The site on this target, a DUF4829 domain-containing protein from Romboutsia lituseburensis, mixes oily side chains with charged and polar ones across helices, strands and loops. A binder has to cover the nonpolar surface without stranding polar groups that give up their water. All structures and binding outcomes here are computed from modelled interfaces, not measured.

Target: MLIFTFCVTVKSEGFGPIEDAEQVVREYFLLKNEKNVDKLSSLLVTNESLSSIEEQLKYLDKTSLIYIKEETNESILNAYLKNNQLINPQNLKVYKVNYEVSYNDSSPTRYKNGMYESWFFVVRKNNNSKWLIDINDIH

Starting binder: DEELRKMLQAAIEQAEKDGASEELIEALKEAKENPTLENLVEAWLLSRSHPEIKEMWQDYFKN

Here is the predicted structure of the unmutated complex.
Amino acid sequence: MLIFTFCVTVKSEGFGPIEDAEQVVREYFLLKNEKNVDKLSSLLVTNESLSSIEEQLKYLDKTSLIYIKEETNESILNAYLKNNQLINPQNLKVYKVNYEVSYNDSSPTRYKNGMYESWFFVVRKNNNSKWLIDINDIH
Amino acid sequence: DEELRKMLQAAIEQAEKDGASEELIEALKEAKENPTLENLVEAWLLSRSHPEIKEMWQDYFKN
């Protein structure tokens, strides 16, 4: 009886941080603070500019995830899918994310400290692929 | 919103000046003409390819 309850509890807690789209977003903020370019870039759909990621991390003092909530508004999902037609809707998760960022003293003025709210578009190619962030307007 | 309209007009002019993709220019124009949430988000997503226009969005959204 006790062993049966314990086994169920252990199984239900899971240990797959990259397997969950929300967890990928949480890991993104952890890796930014660790300034781990390689691991951070491995969470992204496009490495549009590794030098841009390196520059942002060079100037980053800290970033803090304040809250994250799944966005279900079809207009937002449809805006993404219109130009990403190979992605089935079940392979897209969108999160409304509120976060804080601060930059160090050497940062250019375009790197502005503050509180931000943005959408994180998290996609996978198919049900068996890992979730990746399709970067847009992330500080 | 007059600030949004002004920002989108500036973004259109910058995109045309820089020879940005037709998809970005058309999305910016559509968002200015008909600012539905879908049109605004599409223009915002396509703007990621243009650093100055991306910055205009960031400035518009800051608290």

This 63-residue minibinder meets the target through its third and fourth helices. Residues numbered up to 63 are the binder's unless marked otherwise, and higher numbers are the target's. Each trial is compared with the working design, the best one so far.

## Trial 1: L45V

L45, in helix 3, packs against the target's Y80 and F121. What is the expected affinity change for L45V?

Result: A decrease. The model finds no reliable bound arrangement. Valine is shorter and less suited to helices, so it may fail to reach the two rings.

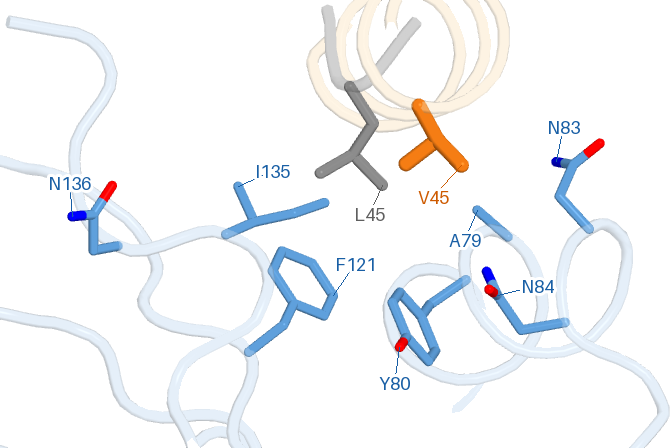
L45V near Y80 and F121, with the old side chain gray, the new one orange and target residues blue. These views use one predicted model apiece and draw its polar contacts as dashes; the text goes by what most predictions agree on, which may be fewer bonds.

## Trial 2: L45F

Phenylalanine now replaces the same leucine beside Y80 and F121. In the model, does L45F tighten or loosen the complex?

Result: Neither, to speak of, and L45 stays. F45 keeps both contacts and adds D134 and N136. There seems to be room for a ring, but little reward for touching these polar neighbours.

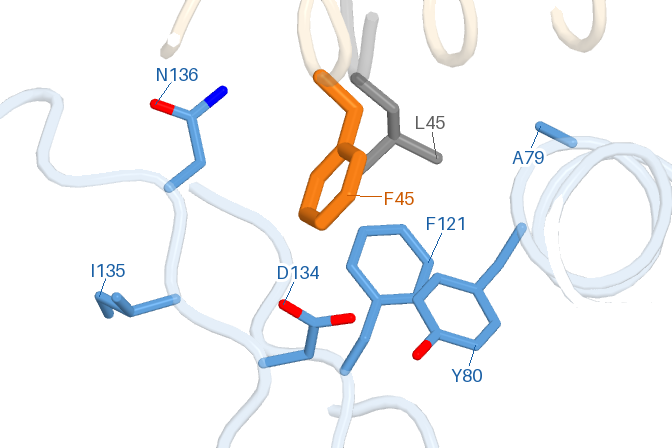
L45F beside Y80, F121, D134 and N136.

## Trial 3: E38S/E55F

E38, in helix 3, rests on S75 and A79, while E55, in helix 4, only grazes R110. How would you characterise the predicted effect of E38S/E55F?

Result: Favourable: modelled binding improves, and both swaps enter the working design. S38 hardly reaches the target, whereas F55 packs against R110, Y111 and I138. Elsewhere, F61 gains W119 and helix 3 loses some contacts. The ring plausibly supplies useful nonpolar surface, but this trial alone cannot divide the credit.

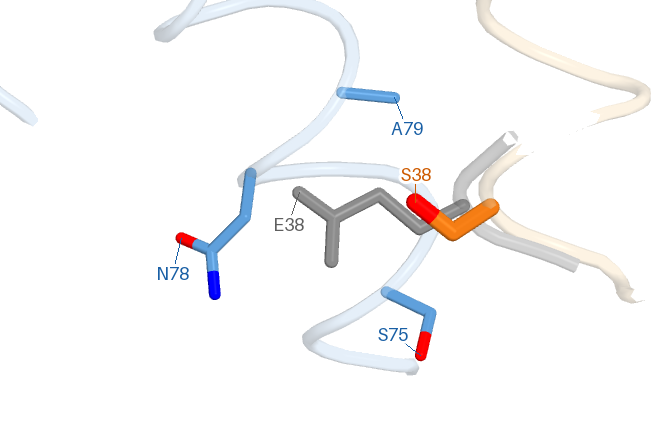
E38S near S75, N78 and A79.

## Trial 4: F55L

F55 now lies against R110, Y111 and I138. Does F55L favour predicted binding or disfavour it?

Result: It strongly disfavours it, leaving no dependable complex. Leucine is also hydrophobic, so the patch probably needs the size or flat face of a ring, which can lie along arginine and tyrosine.

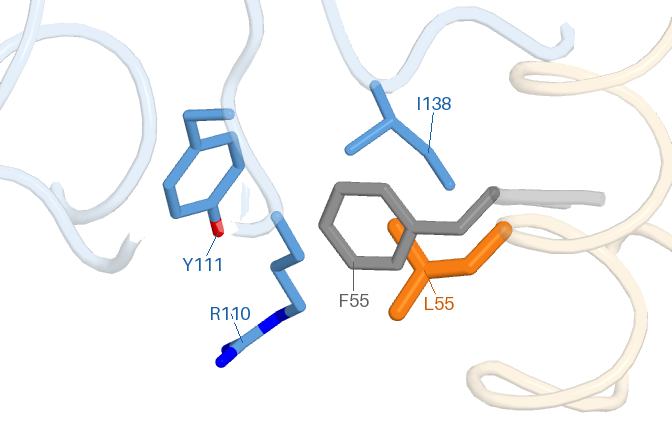
F55L beside R110, Y111 and I138.

## Trial 5: K62N

K62, in the binder's tail, packs on Y116. Can K62N be regarded as beneficial in the model?

Result: No, it is detrimental. N62 still touches Y116, but W44 loses N136 and F61 loses W119, while V41 gains W119. Lysine's long chain may help seat the tail, though the local contacts show no clear cause.

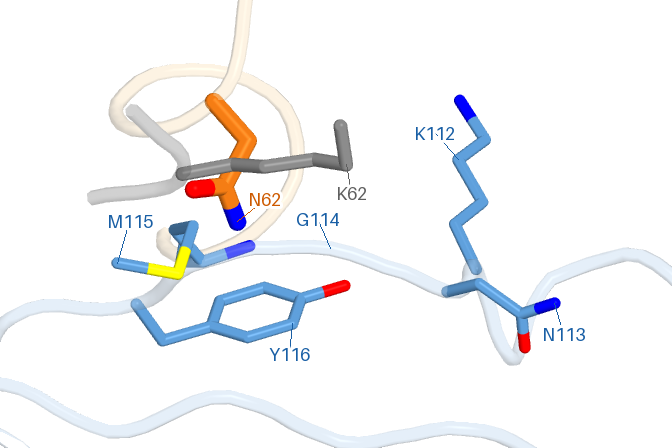
K62N near K112, N113 and Y116.

## Trial 6: W44R

W44, in helix 3, packs on W119, F121 and N136, with a backbone hydrogen bond to N136. What affinity change is expected for W44R?

Result: None to speak of, so W44 stays. R44 forms a salt bridge with D137 and a hydrogen bond to the E117 backbone, while R48 loses its bridge to D134. The new polar bonds appear roughly to offset the lost contacts.

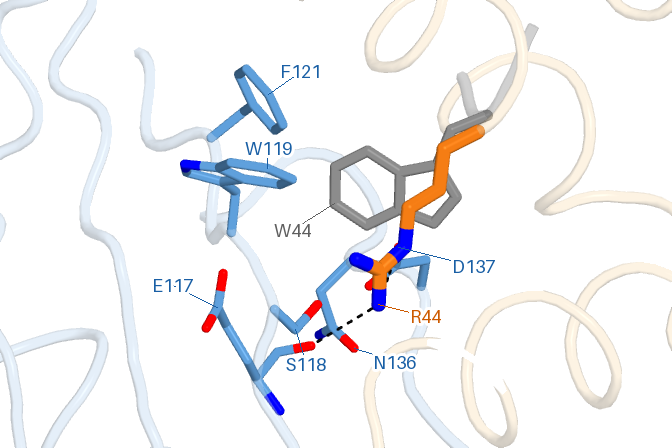
W44R among E117, W119, F121 and D137.

## Trial 7: E42W/F55D

E42, in helix 3, forms a salt bridge with K82, and F55 covers R110, Y111 and I138. Does E42W/F55D tighten or loosen the modelled complex?

Result: It loosens it greatly, and no convincing placement emerges. A charge pair and a packed ring are removed together, so neither swap can be blamed alone.

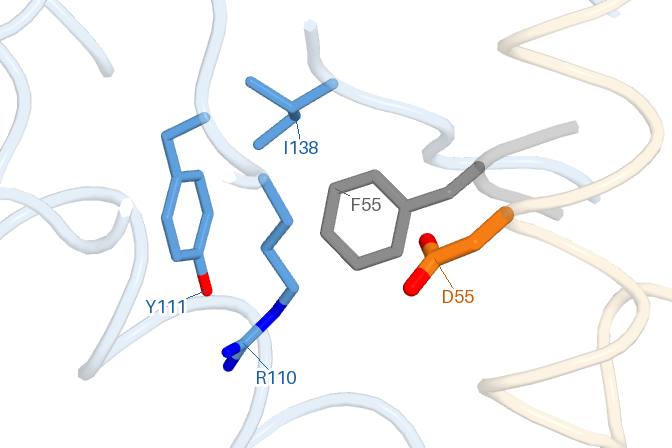
F55D near R110, Y111 and I138.

## Trial 8: F55E

This swap returns the starting glutamate to the spot where F55 meets R110, Y111 and I138. What is the predicted effect of F55E on binding?

Result: Very unfavourable: the model cannot settle on a complex. Any attraction to R110 apparently fails to replace the ring's packing. This variant is the starting binder with only E38S, so the gain in trial 3 depends on F55.

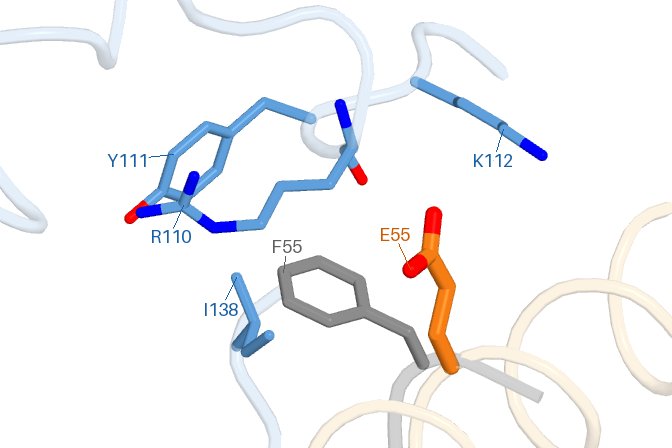
F55E beside R110, Y111, K112 and I138.

## Trial 9: E42K/F55R

E42 pairs with K82, and F55 sits on the patch around R110. Is E42K/F55R predicted to favour binding or disfavour it?

Result: It disfavours it heavily, with no trustworthy bound structure. Each swap could bring positive charge near a positive target residue. Losing F55 may be enough by itself, however, so the cost of E42K is unknown.

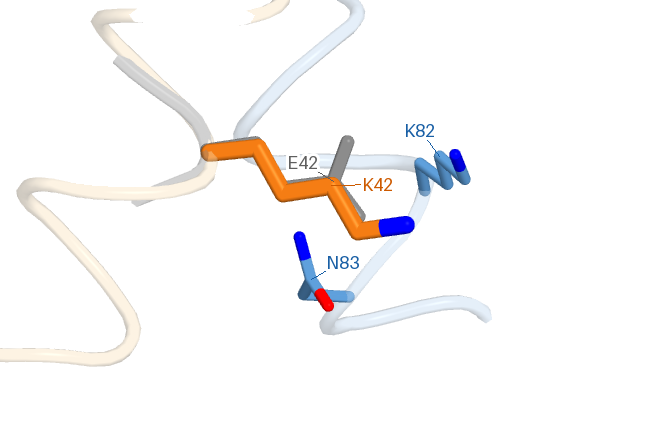
E42K near K82 and N83, with the variant laid onto the earlier design's pose.

## Trial 10: K54F

K54, in helix 4, lies against D137 and I138. Can K54F be expected to benefit engagement of the target?

Result: No, it is highly detrimental, and the binder has no well-defined position. A rigid, uncharged ring probably suits the acidic D137 less well than a flexible lysine does.

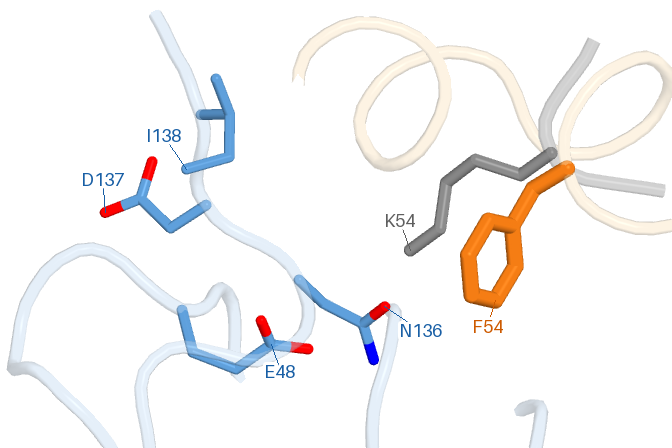
K54F near the target's E48, N136, D137 and I138.

## Trial 11: D59P

D59, late in helix 4, packs on K112 and forms a salt bridge with it. What is the expected affinity change for D59P?

Result: An increase, and P59 joins the working design. Proline makes no lasting target contact, yet V41 regains W119, E42 recovers a hydrogen bond to N83, and F61 adds S118; Q58 loses H139. Proline restricts the backbone and may reposition the end of the helix, an indirect benefit that would outweigh the lost bridge.

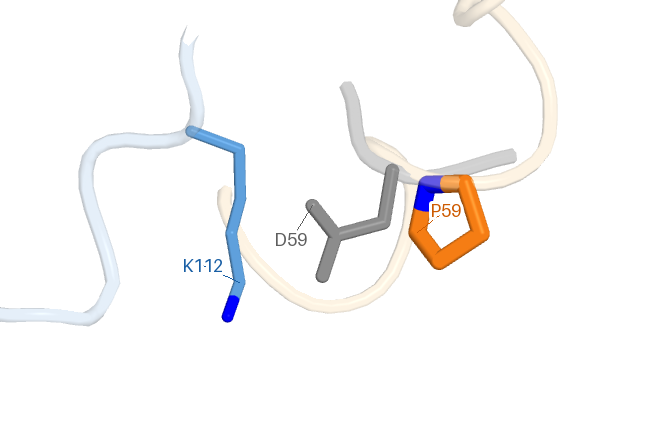
D59P near K112.

## Trial 12: R48Y

R48, in helix 3, forms a salt bridge with D134 and meets N136 through packing and a backbone hydrogen bond. In the model, does R48Y tighten or loosen the complex?

Result: It loosens it sharply, leaving no credible binding mode. Arginine's charge and flexibility probably suit this polar, acidic loop better than tyrosine's stiff ring.

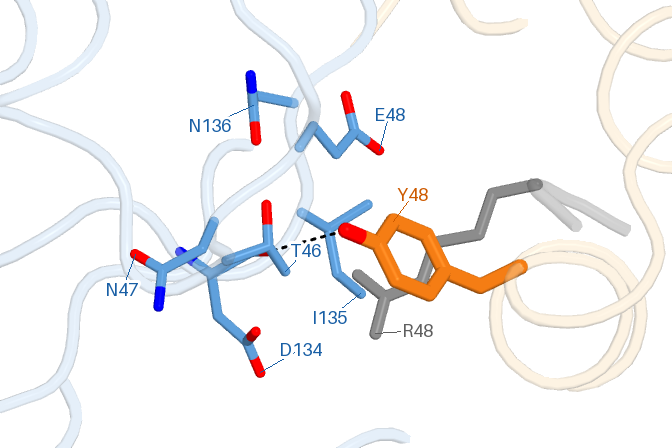
R48Y beside D134, I135 and N136.

## Trial 13: F55L/F61L

F55 here packs on R110 and Y111. F61, at the end of helix 4, packs on S118 and W119, and its backbone hydrogen-bonds to that of E117. How would you characterise the computed effect of F55L/F61L?

Result: Strongly unfavourable. L55 touches only R110, and L61 keeps only the backbone bond. Both leucines seem too small to replace the rings, but F55L was already costly alone, so the share due to F61L is unclear.

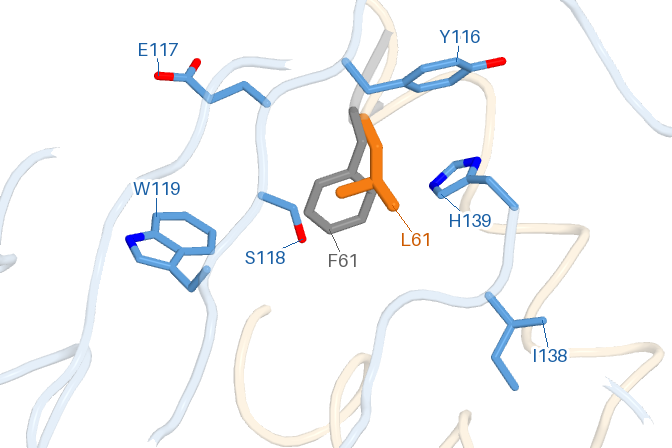
F61L near E117, S118 and W119.

## Trial 14: K54Y

K54 now packs on N136, D137 and I138 and hydrogen-bonds to the D137 backbone. Does K54Y favour modelled binding or disfavour it?

Result: It disfavours it. Y54 retains only I138, although Q58 gains a hydrogen bond to H139. As with phenylalanine, a ring seems a poor substitute for lysine along this loop.

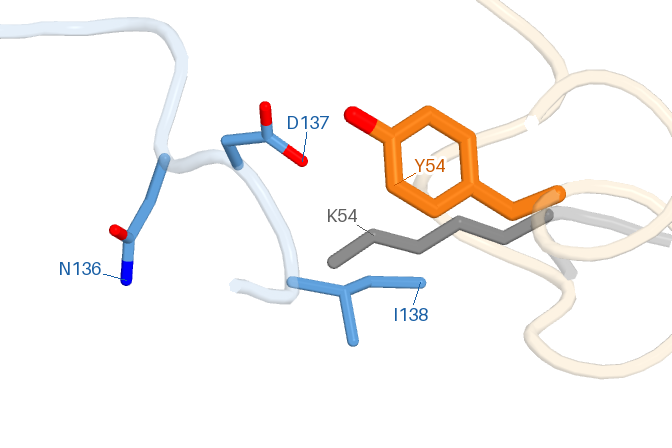
K54Y beside N136, D137 and I138.

## Trial 15: F61Y

F61 rests on S118 and W119, with its backbone bonded to E117. Can adding a hydroxyl through F61Y be regarded as beneficial in the model?

Result: No, it is detrimental. Y61 keeps the backbone bond and W119 but loses S118, and the hydrogen bonds from E42 to N83 and K54 to D137 disappear. The hydroxyl may shift a closely fitted ring.

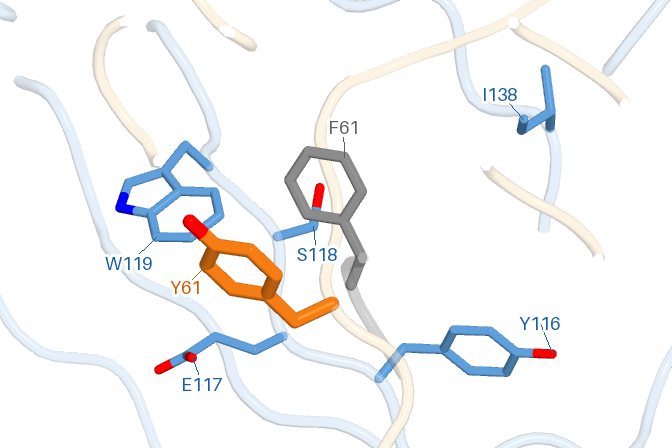
F61Y near E117, S118 and W119.

## Trial 16: F61H

Histidine offers a smaller, more polar ring where F61 meets E117, S118 and W119. What affinity change is expected for F61H?

Result: A decrease. H61 loses all three contacts and merely brushes M115 and Y116. It probably offers too little nonpolar surface to hold the binder against this strand.

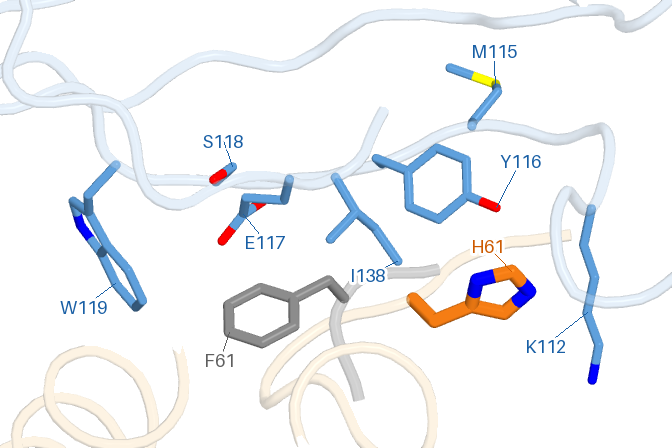
F61H among M115, Y116, E117 and W119.

## Trial 17: F61W

Tryptophan brings a larger ring system to F61's place along E117, S118 and W119. Does F61W tighten or loosen the computed complex?

Result: It loosens it severely, and no reliable arrangement is found. Indole may be too bulky. Together, the swaps at 61 suggest a space closely matched to phenylalanine.

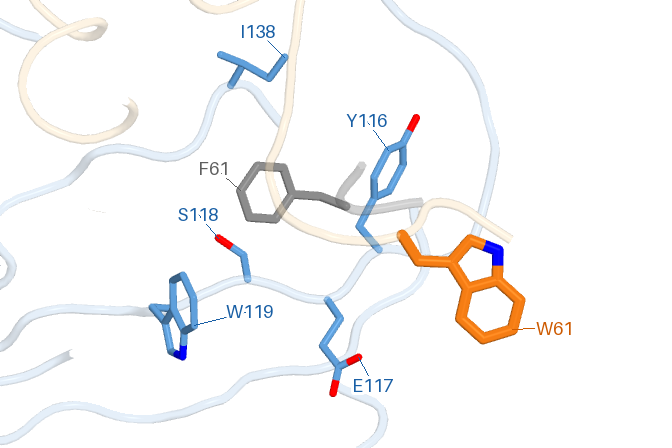
F61W beside E117, S118, W119 and I138.

## Trial 18: S38E

S38 touches only S75, and this swap restores the starting glutamate. What is the predicted effect of S38E on binding?

Result: Very favourable: modelled binding improves greatly, and E38 enters the working design. It packs on S75, N78 and A79, while L37 regains S75 and V41 gains I76. No salt bridge appears, so reach and glutamate's preference for helices are likelier reasons than charge. E38S was probably a liability masked by E55F.

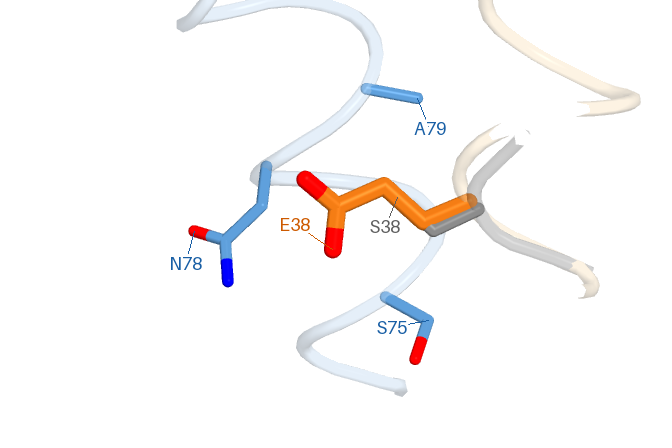
S38E near S75, N78 and A79.

## Trial 19: R48Y/K62A

R48 now packs on N136, while K62 packs on Y116 and hydrogen-bonds to the N113 backbone. Does R48Y/K62A favour predicted binding or disfavour it?

Result: It disfavours it, so neither swap is kept. Y48 packs on I135 and N136 and hydrogen-bonds to N136, so tyrosine can fit here. A62 keeps Y116 but loses the N113 bond, while W44 loses F121 and F55 loses I138. Both positions were sensitive earlier, and either swap could contribute.

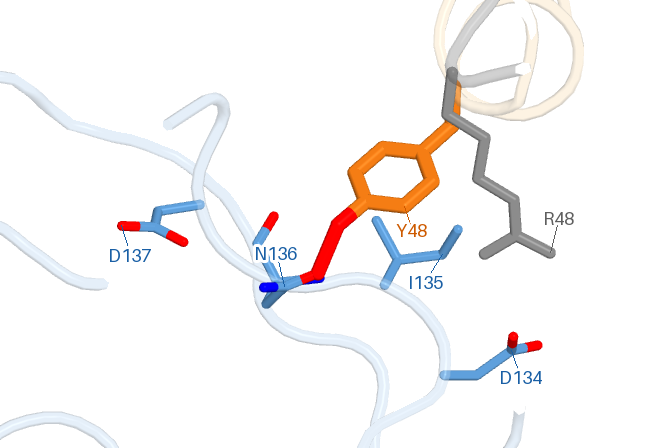
R48Y beside D134, I135, N136 and D137.

## The overall best design

The best design comes from trial 18. It differs from the start only by E55F/D59P, and its predicted binding is far better, with a confidently modelled interface.

Final binder: DEELRKMLQAAIEQAEKDGASEELIEALKEAKENPTLENLVEAWLLSRSHPEIKFMWQPYFKN

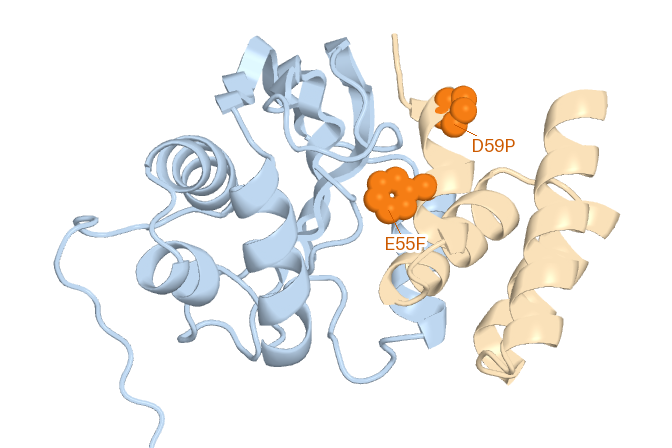
The final complex, with the target pale blue, the binder pale orange and side chains that differ from the start as orange spheres.

## What this target wants

The predictions favour phenylalanine at two binder positions: 55, against R110, Y111 and I138, and 61, against S118 and W119. Leucine or glutamate at 55 is very costly, and tyrosine, histidine and tryptophan all fall short at 61. Proline is preferred to aspartate at 59, probably for backbone shape.

In helix 3, the models favour glutamate over serine at 38, and leucine or phenylalanine over valine at 45, beside Y80 and F121. Position 44 accepts either tryptophan's packing or arginine's polar bonds. L37 and V41 cover I76, E42 pairs with K82, Q58 bonds to R110 and Y116, and N63 pairs with the M115 backbone, though none of these is tested alone.

The predictions also favour keeping long, flexible, basic side chains at 48, 54 and 62. They argue against rings at 48 and 54, which face the target's loop from D134 to I138, and against shortening K62 beside Y116.